# Side-chain changes in a minibinder against a GNAT family N-acetyltransferase

A tryptophan, with its broad double ring, stands out on a helical patch of the target, a GNAT family N-acetyltransferase. The patch also holds a proline, a phenylalanine, two methionines and several arginines, so it mixes nonpolar surface with positive charge.

The target sequence is: MIVPFEPWHLVAITPQPHQIGSIRTEQHAGNIASVGAFTCLHNGQPVAIGGIVPAEKYGLVFDSGIGYAWMMISAGITHLWPEIFRATRRELHRALANYHRIEASTTFPEGERMLAMLGMRCDGHLKKFNHRGEDSSLWAITR

The starting binder, 63 residues long, is: SLQEDLDYEDKLALMLYIQAMTGKSFKDVTDEEFEKAMKGAKASGQFTDKIFKMVREQYEKLQ

Backbone model:
Amino acid sequence: MIVPFEPWHLVAITPQPHQIGSIRTEQHAGNIASVGAFTCLHNGQPVAIGGIVPAEKYGLVFDSGIGYAWMMISAGITHLWPEIFRATRRELHRALANYHRIEASTTFPEGERMLAMLGMRCDGHLKKFNHRGEDSSLWAITR
Amino acid sequence: SLQEDLDYEDKLALMLYIQAMTGKSFKDVTDEEFEKAMKGAKASGQFTDKIFKMVREQYEKLQ
């Protein structure tokens, strides 16, 4: 079930191991809520949280038409991938009404496979891109 | 049509499930792994016979 993000969702989710370093304080949950995000609930538990952040939030003052997609996914939920995928795809396509380009990055093959299945294409490889200094692939979908 | 769009979405969802169960890209899934993942997906009750047929046809085209 897809609901608007609430700060307690970020505290309650158990992320996949490669996402454990992500900041999950109530302050950061408030920042996420202010931009707008969604949560996938399963039996009342957050299993995925995601959103699209406009590029202007990162210091661009121009109307770029570019969004940055992000998602945090719970560990141990392989059986829920169909539900999470459907929700994510619908939100991504809805967002393309407001952005001519949506980007996402990932460091993991599973993430790359999901982004490919969402209809995104790999647009580049970014050396030492994330907060842990790991290489990332950059994916995009355009309108 | 709306139903065709929903069927396509379900096809993709089952393909992603198979990738998650095997840890492989769909095209690299072996026949044995494919059948095992399809059996698990069928037991889950999340997909119709139509969707299983569509995904099997896609798998066979990539082999």

All structures and binding effects described here are computed, and none has been measured. Each candidate makes one change to the best design so far and is compared with it.

## 1. A13V

How does A13V, in the binder's first helix, compare with the starting design?

It ranks far lower. Binder Ala13 nestles against target Pro82, Phe85 and Arg86, whereas the valine candidate has no reliably predicted placement on the target. The likely reason is space: a gap that fits a methyl group may not admit a side chain that branches right beside the backbone. Ala13 stays.

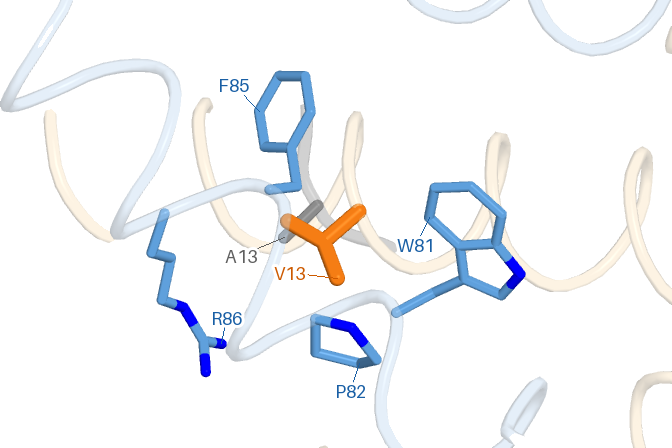
A13V is shown with the old side chain in gray, the new one in orange, and target Trp81, Pro82, Phe85 and Arg86 in blue. These views use one predicted model apiece and draw its polar contacts as dashes; the text goes by what most predictions agree on, which may be fewer bonds.

## 2. D10Y

What does D10Y do, one turn earlier in the same helix?

It is expected to reduce affinity sharply. Binder Asp10 forms a salt bridge with target Arg86, and with tyrosine there the prediction settles on no convincing complex. A bulky, neutral ring probably cannot make up for the lost charge pairing, and the aspartate is kept.

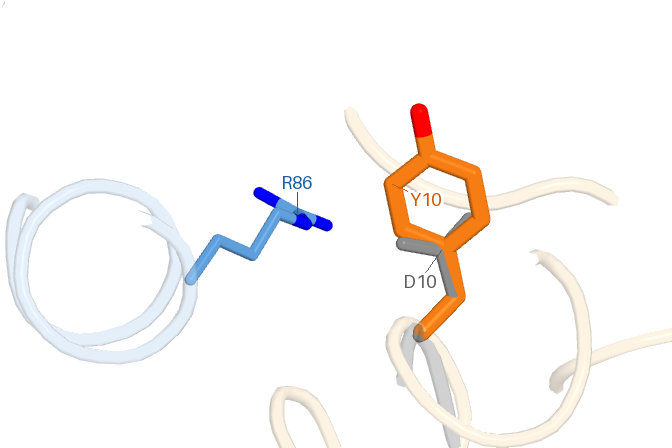
D10Y is overlaid on the earlier design's pose, beside target Arg86.

## 3. A20I

How does A20I fare, late in the first helix?

This candidate ranks higher and becomes the best design so far. Binder Ala20 touches only target Trp81, while isoleucine also reaches Thr78 and Glu110. Elsewhere, binder Leu16 gains contact with target Arg113, and the backbone of binder Gly23 hydrogen-bonds to that arginine, although binder Met21 eases away from target Thr78. The larger hydrophobic side chain seems to fill spare room beside the tryptophan.

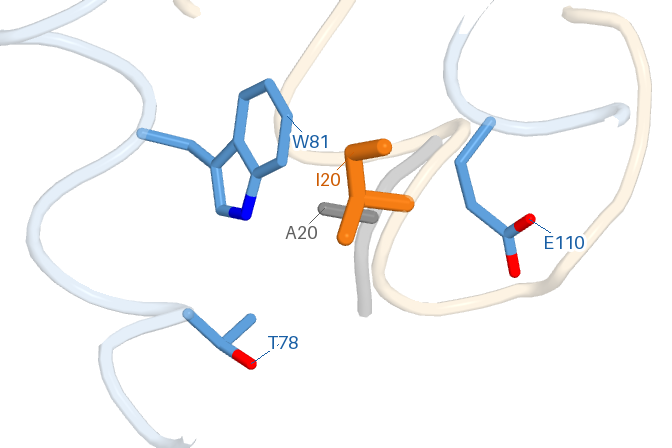
A20I appears with target Thr78, Trp81 and Glu110.

## 4. E9Y

What follows from E9Y in the first helix?

The change is predicted to be very harmful. Binder Glu9 lies against target Arg86, Arg89 and Arg90, forming salt bridges with Arg89 and Arg90. With tyrosine, the binder cannot be positioned with confidence. An aromatic ring can stack on arginine, but this cluster appears to need a negative charge, and Glu9 remains.

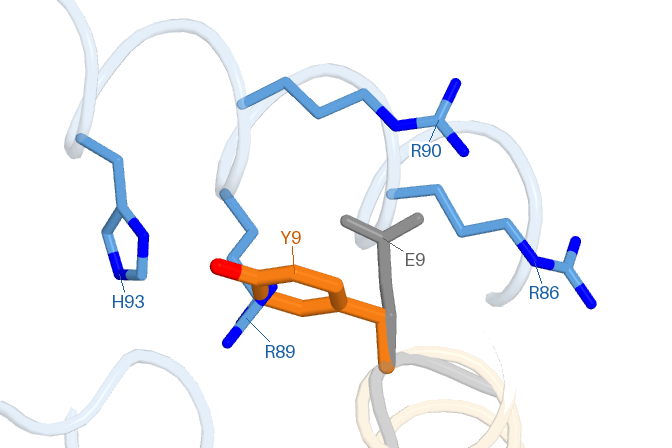
E9Y is superimposed on the earlier design's pose, with target Arg86, Arg89, Arg90 and His93.

## 5. S25N

What is the effect of S25N, in the loop after the first helix?

It is expected to enhance affinity and is carried forward. Binder Ser25 only grazes target Arg113, whereas asparagine makes a hydrogen bond to it. The longer side chain plausibly brings its amide oxygen within reach of the arginine, a good hydrogen-bond donor.

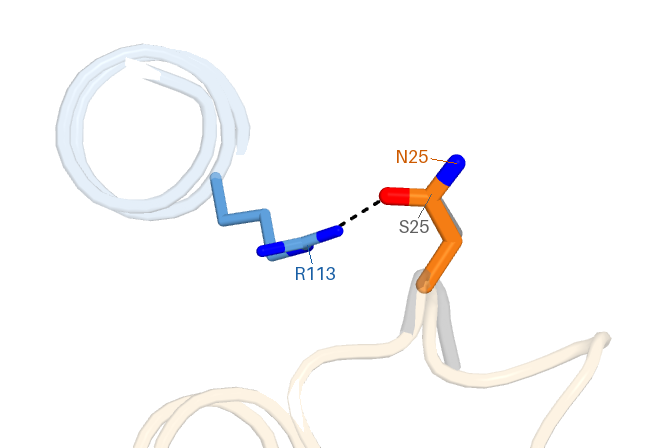
S25N is drawn next to target Arg113.

## 6. M15H

Where does M15H, midway along the first helix, rank?

It falls far below the best design so far. Binder Met15 rests against target Met117, and the histidine candidate yields no dependable bound arrangement. Flexible, nonpolar methionines can mold to each other, which a stiffer and more polar ring probably cannot imitate. Met15 is retained.

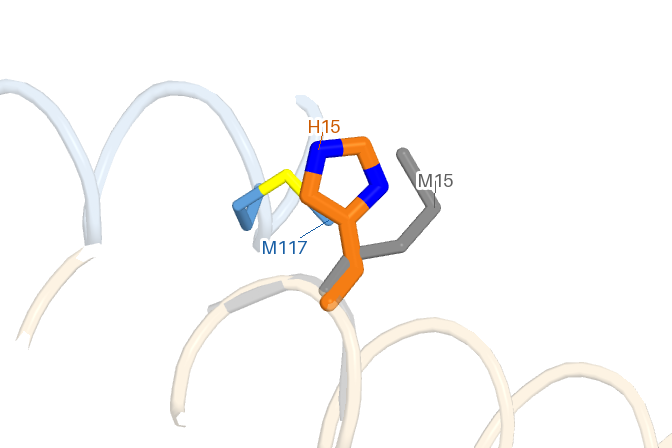
M15H is shown beside target Met117.

## 7. L16R

What happens with L16R at the next position?

A large loss of affinity is predicted, so Leu16 stays. This binder leucine sits among target Phe85, Arg113, Met114 and Met117, and no trustworthy complex emerges once arginine replaces it. The change would push a positive charge into largely nonpolar surroundings and close to another arginine, both of which are likely to be costly.

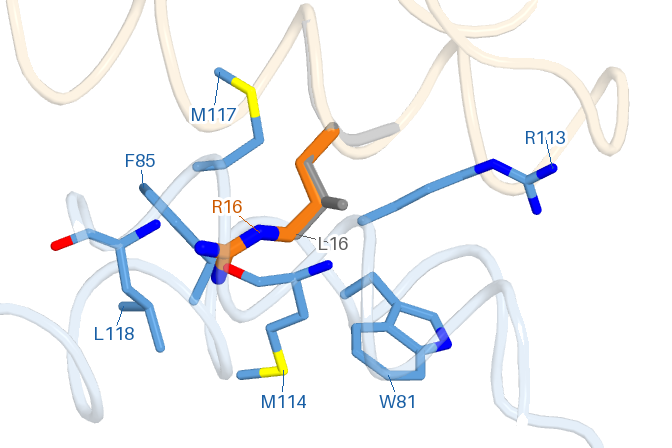
L16R is laid over the earlier design's pose, among target Trp81, Phe85, Arg113, Met114, Met117 and Leu118.

## 8. L12E

How does the design respond to L12E in the first helix?

It ranks much lower. Binder Leu12 covers target Phe85 and Met117, while glutamate leaves the binder's placement unresolved. Although the target has arginines nearby, this position faces hydrophobic surface, where a carboxylate would presumably shed water and gain little in return. The leucine is kept.

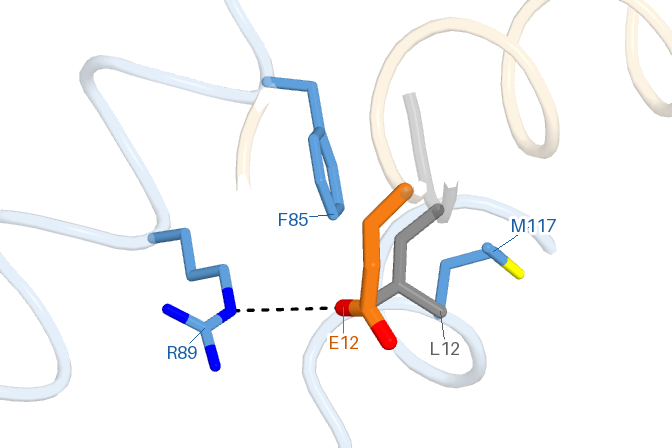
L12E appears with target Phe85, Arg89 and Met117.

## 9. F47M

What does F47M do, in a loop later in the binder?

It is predicted to be very harmful. Binder Phe47 leans on target Pro82, and the methionine candidate has no reliable docked position. Aromatic faces pair well with proline rings, so a flat, rigid shape may matter here as well as hydrophobicity. Phe47 remains.

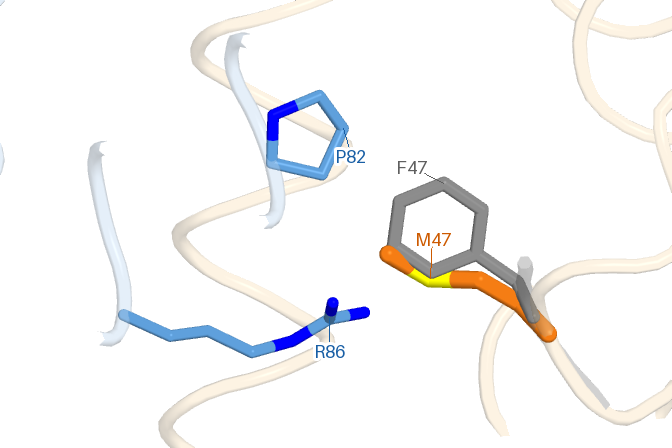
F47M is drawn with target Pro82 and Arg86.

## 10. E9F

How does E9F fare in the first helix?

This candidate ranks far lower and is set aside. Binder Glu9 pairs with target Arg89 and Arg90, whereas phenylalanine, like tyrosine, gives no convincing complex. The rings fare alike with or without a hydroxyl, which points to lost charge, added bulk or both.

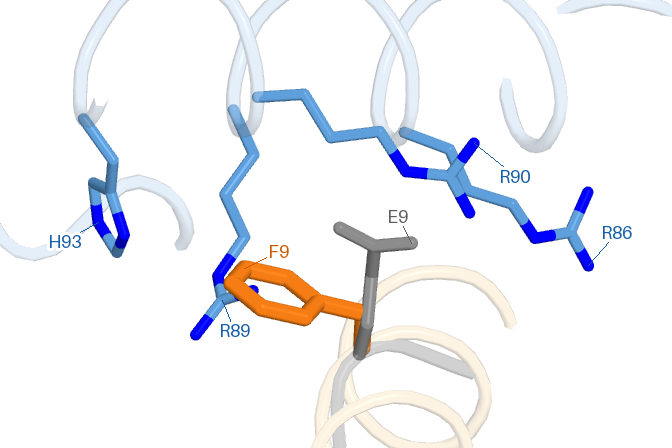
E9F is overlaid on the earlier design's pose, near target Arg86, Arg89, Arg90 and His93.

## 11. D5E

What comes of D5E, early in the first helix?

The change is predicted to be helpful and joins the best design so far. Binder Asp5 has no consistent contact with the target, while glutamate just brushes target Arg89. So light a touch hardly explains the gain. Glutamate may bring its charge nearer the arginine, and it also generally favors a helix more than aspartate does.

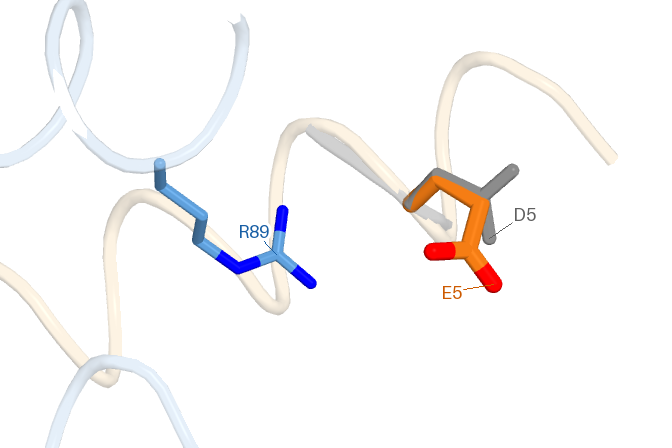
D5E is shown beside target Arg89.

## 12. E9I

Where does E9I, in the same helix, rank?

It ranks much lower, and Glu9 stays. Isoleucine still lies against target Arg86 and Arg89, but it loses touch with Arg90, and the glutamate's salt bridges are gone. Since some packing survives, the result suggests that nonpolar contact cannot replace charge pairing at this position.

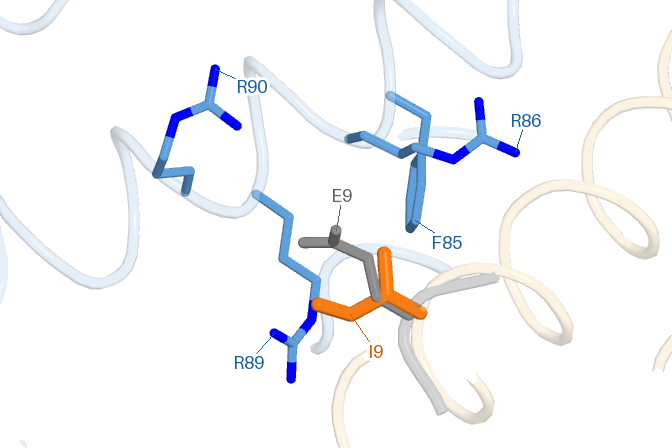
E9I appears with target Phe85, Arg86, Arg89 and Arg90.

## 13. Y8E

What is the effect of Y8E, one position earlier?

It is predicted to be harmless, leaving the ranking about the same. Binder Tyr8 only skims target Arg89, and glutamate does likewise. The position seems too peripheral for an added negative charge to count for much. With no clear gain, Tyr8 is retained.

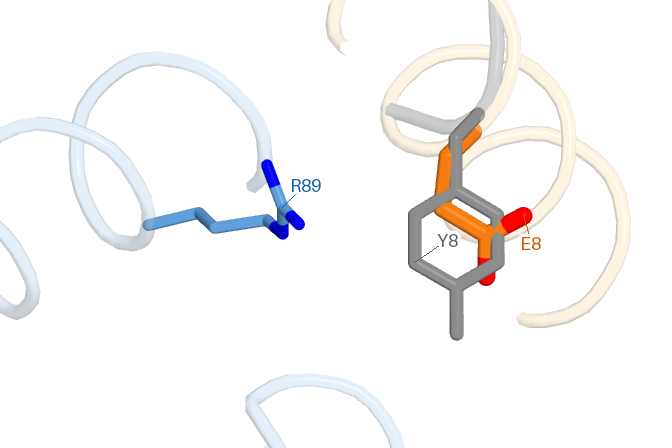
Y8E is drawn next to target Arg89.

## 14. E9D

How does E9D compare with the best design so far?

It is expected to reduce affinity greatly. Aspartate keeps contact with target Arg86 and the salt bridge to Arg89, but no longer engages Arg90. Binder Tyr8 now settles against target Arg89, while binder Leu16 loses contact with target Arg113. Charge alone is apparently insufficient, as the side chain also seems to need glutamate's length to span the arginines. Glu9 is kept.

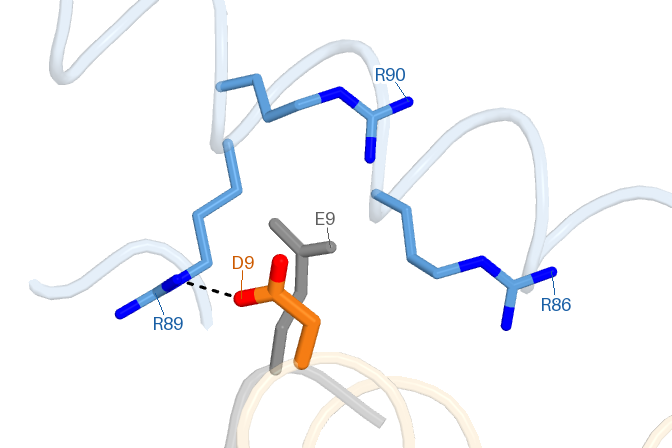
E9D is shown with target Arg86, Arg89 and Arg90.

## 15. G23P

What does G23P do in the loop after the first helix?

The ranking is essentially unchanged, and Gly23 remains. The backbone of this binder glycine hydrogen-bonds to target Arg113, whereas proline makes only glancing contact. Either that bond contributes little or a stiffer loop offsets its loss; the contacts do not say which.

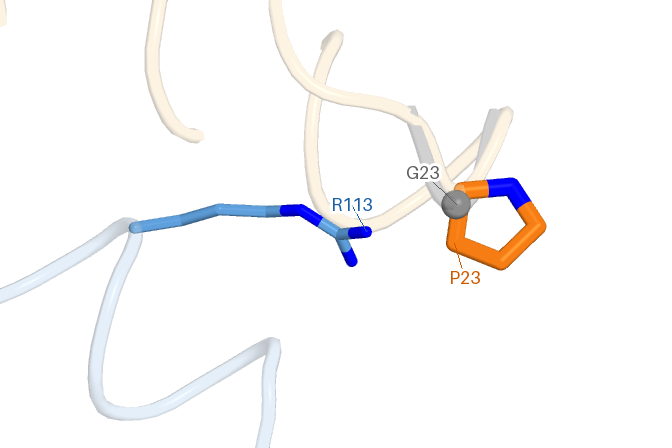
G23P appears beside target Arg113.

## 16. L16I

What follows from L16I in the first helix?

The candidate ranks lower, so Leu16 stays. Isoleucine keeps the leucine's contacts with target Phe85, Met114 and Met117 but misses Arg113. Binder Ala13 also loses contact with target Phe85, and binder Asn25 merely rests on target Arg113 instead of hydrogen-bonding to it. Branching closer to the backbone probably shifts how the helix sits, even though size and hydrophobicity are similar.

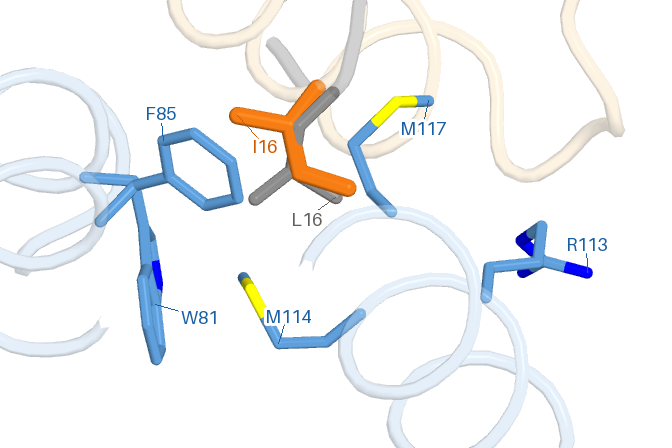
L16I is drawn among target Trp81, Phe85, Arg113, Met114 and Met117.

## 17. Q46E

How does Q46E fare in the binder's later loop?

It is predicted to be harmful. Binder Gln46 hydrogen-bonds to the backbone of target His79, while glutamate instead forms a salt bridge with target Arg86. That arginine already has a partner in binder Asp10, so the new pairing may be worth less than the backbone bond it replaces. The glutamine is retained.

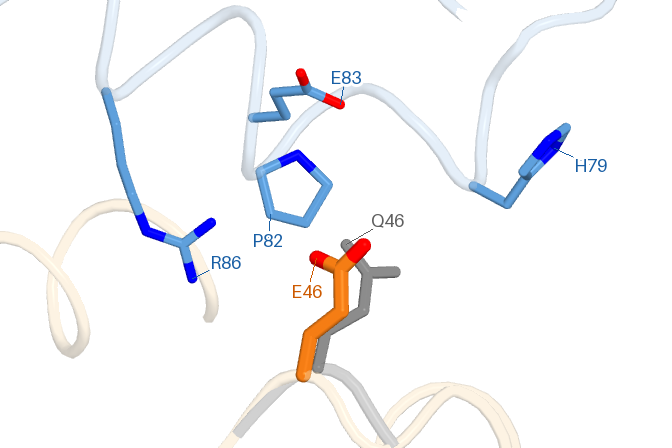
Q46E is shown with target His79, Pro82, Glu83 and Arg86.

## 18. E5G

What happens with E5G, early in the first helix?

Predicted affinity drops steeply, and Glu5 is kept. The binder glutamate touches target Arg89 only lightly, and glycine makes no lasting contact, a difference too small to explain the result. Glycine tends to destabilize helices and offers no attraction to the arginines. Helix stability would also fit glutamate's advantage over aspartate here.

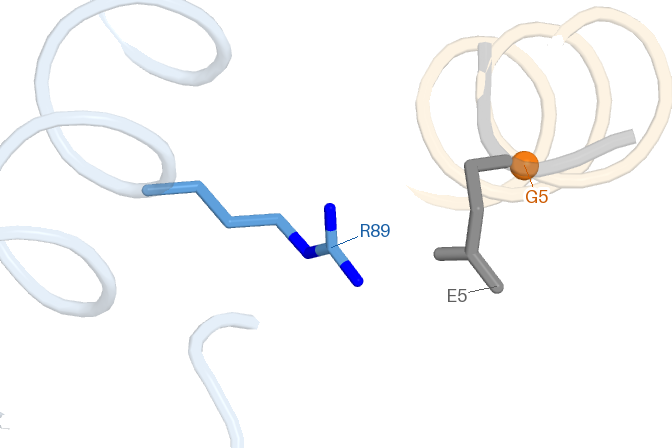
E5G appears next to target Arg89.

## 19. M21A

Where does M21A, at the far end of the first helix, rank?

It ranks higher and is carried forward. Methionine and alanine both make only faint contact with target Thr78, but with alanine, binder Tyr17 comes to lie against target His79. Trimming a long side chain that does little at the interface may give its neighbor room to settle.

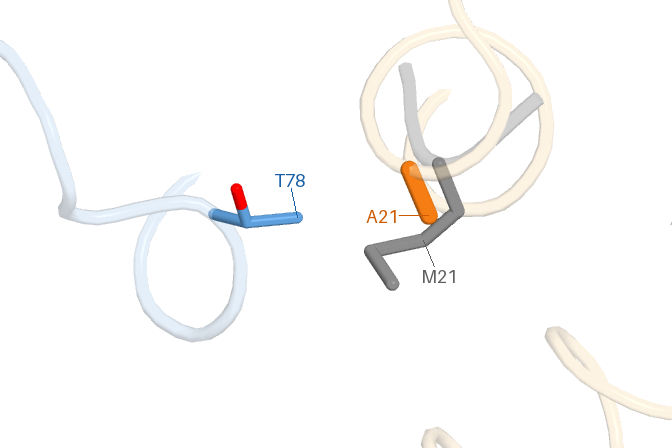
M21A is drawn beside target Thr78.

## The resulting design

The best design overall is candidate 19, which combines D5E, A20I, M21A and S25N. It ranks far higher than the start, and its interface is predicted with confidence.

Its sequence is: SLQEELDYEDKLALMLYIQIATGKNFKDVTDEEFEKAMKGAKASGQFTDKIFKMVREQYEKLQ

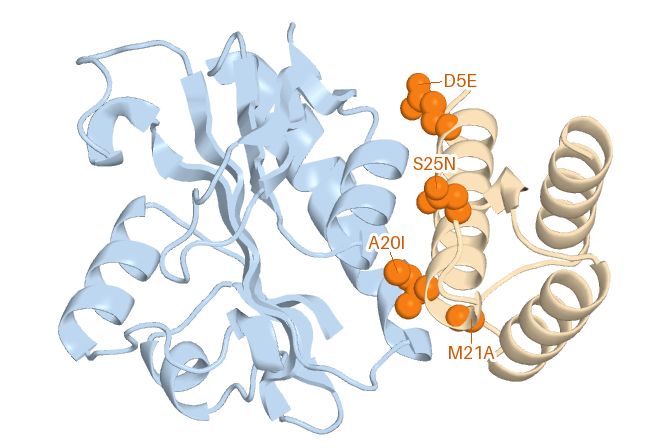
The whole final complex shows the target in pale blue and the binder in pale orange, with side chains that differ from the start as orange spheres.

## What this target wants from a binder

The predictions favor a helix with a closely fitted nonpolar face. Binder Leu12, Met15 and Leu16 cover the surface around target Phe85 and Met117, with leucine preferred to isoleucine at position 16. Size is best judged position by position: the binder does better with alanine at 13 and 21, but with the larger isoleucine at 20, beside target Trp81. Binder Tyr17 and Phe47 set aromatic rings against target Pro82.

Around that face, the predictions favor well-placed polar partners. Binder Glu9 has the charge and length to bridge target Arg89 and Arg90, binder Asp10 pairs with target Arg86, and glutamate is preferred at binder position 5. In the loops, binder Asn25 hydrogen-bonds to target Arg113, and binder Gln46 to the backbone of target His79. Binder positions 8 and 23 each tolerate the one change tried.

The predictions argue against charged or polar side chains at binder positions 12, 15 and 16, extra bulk at 13, and replacing the acids at 9 and 10. They also disfavor glycine at 5, glutamate at 46 and loss of the ring at 47.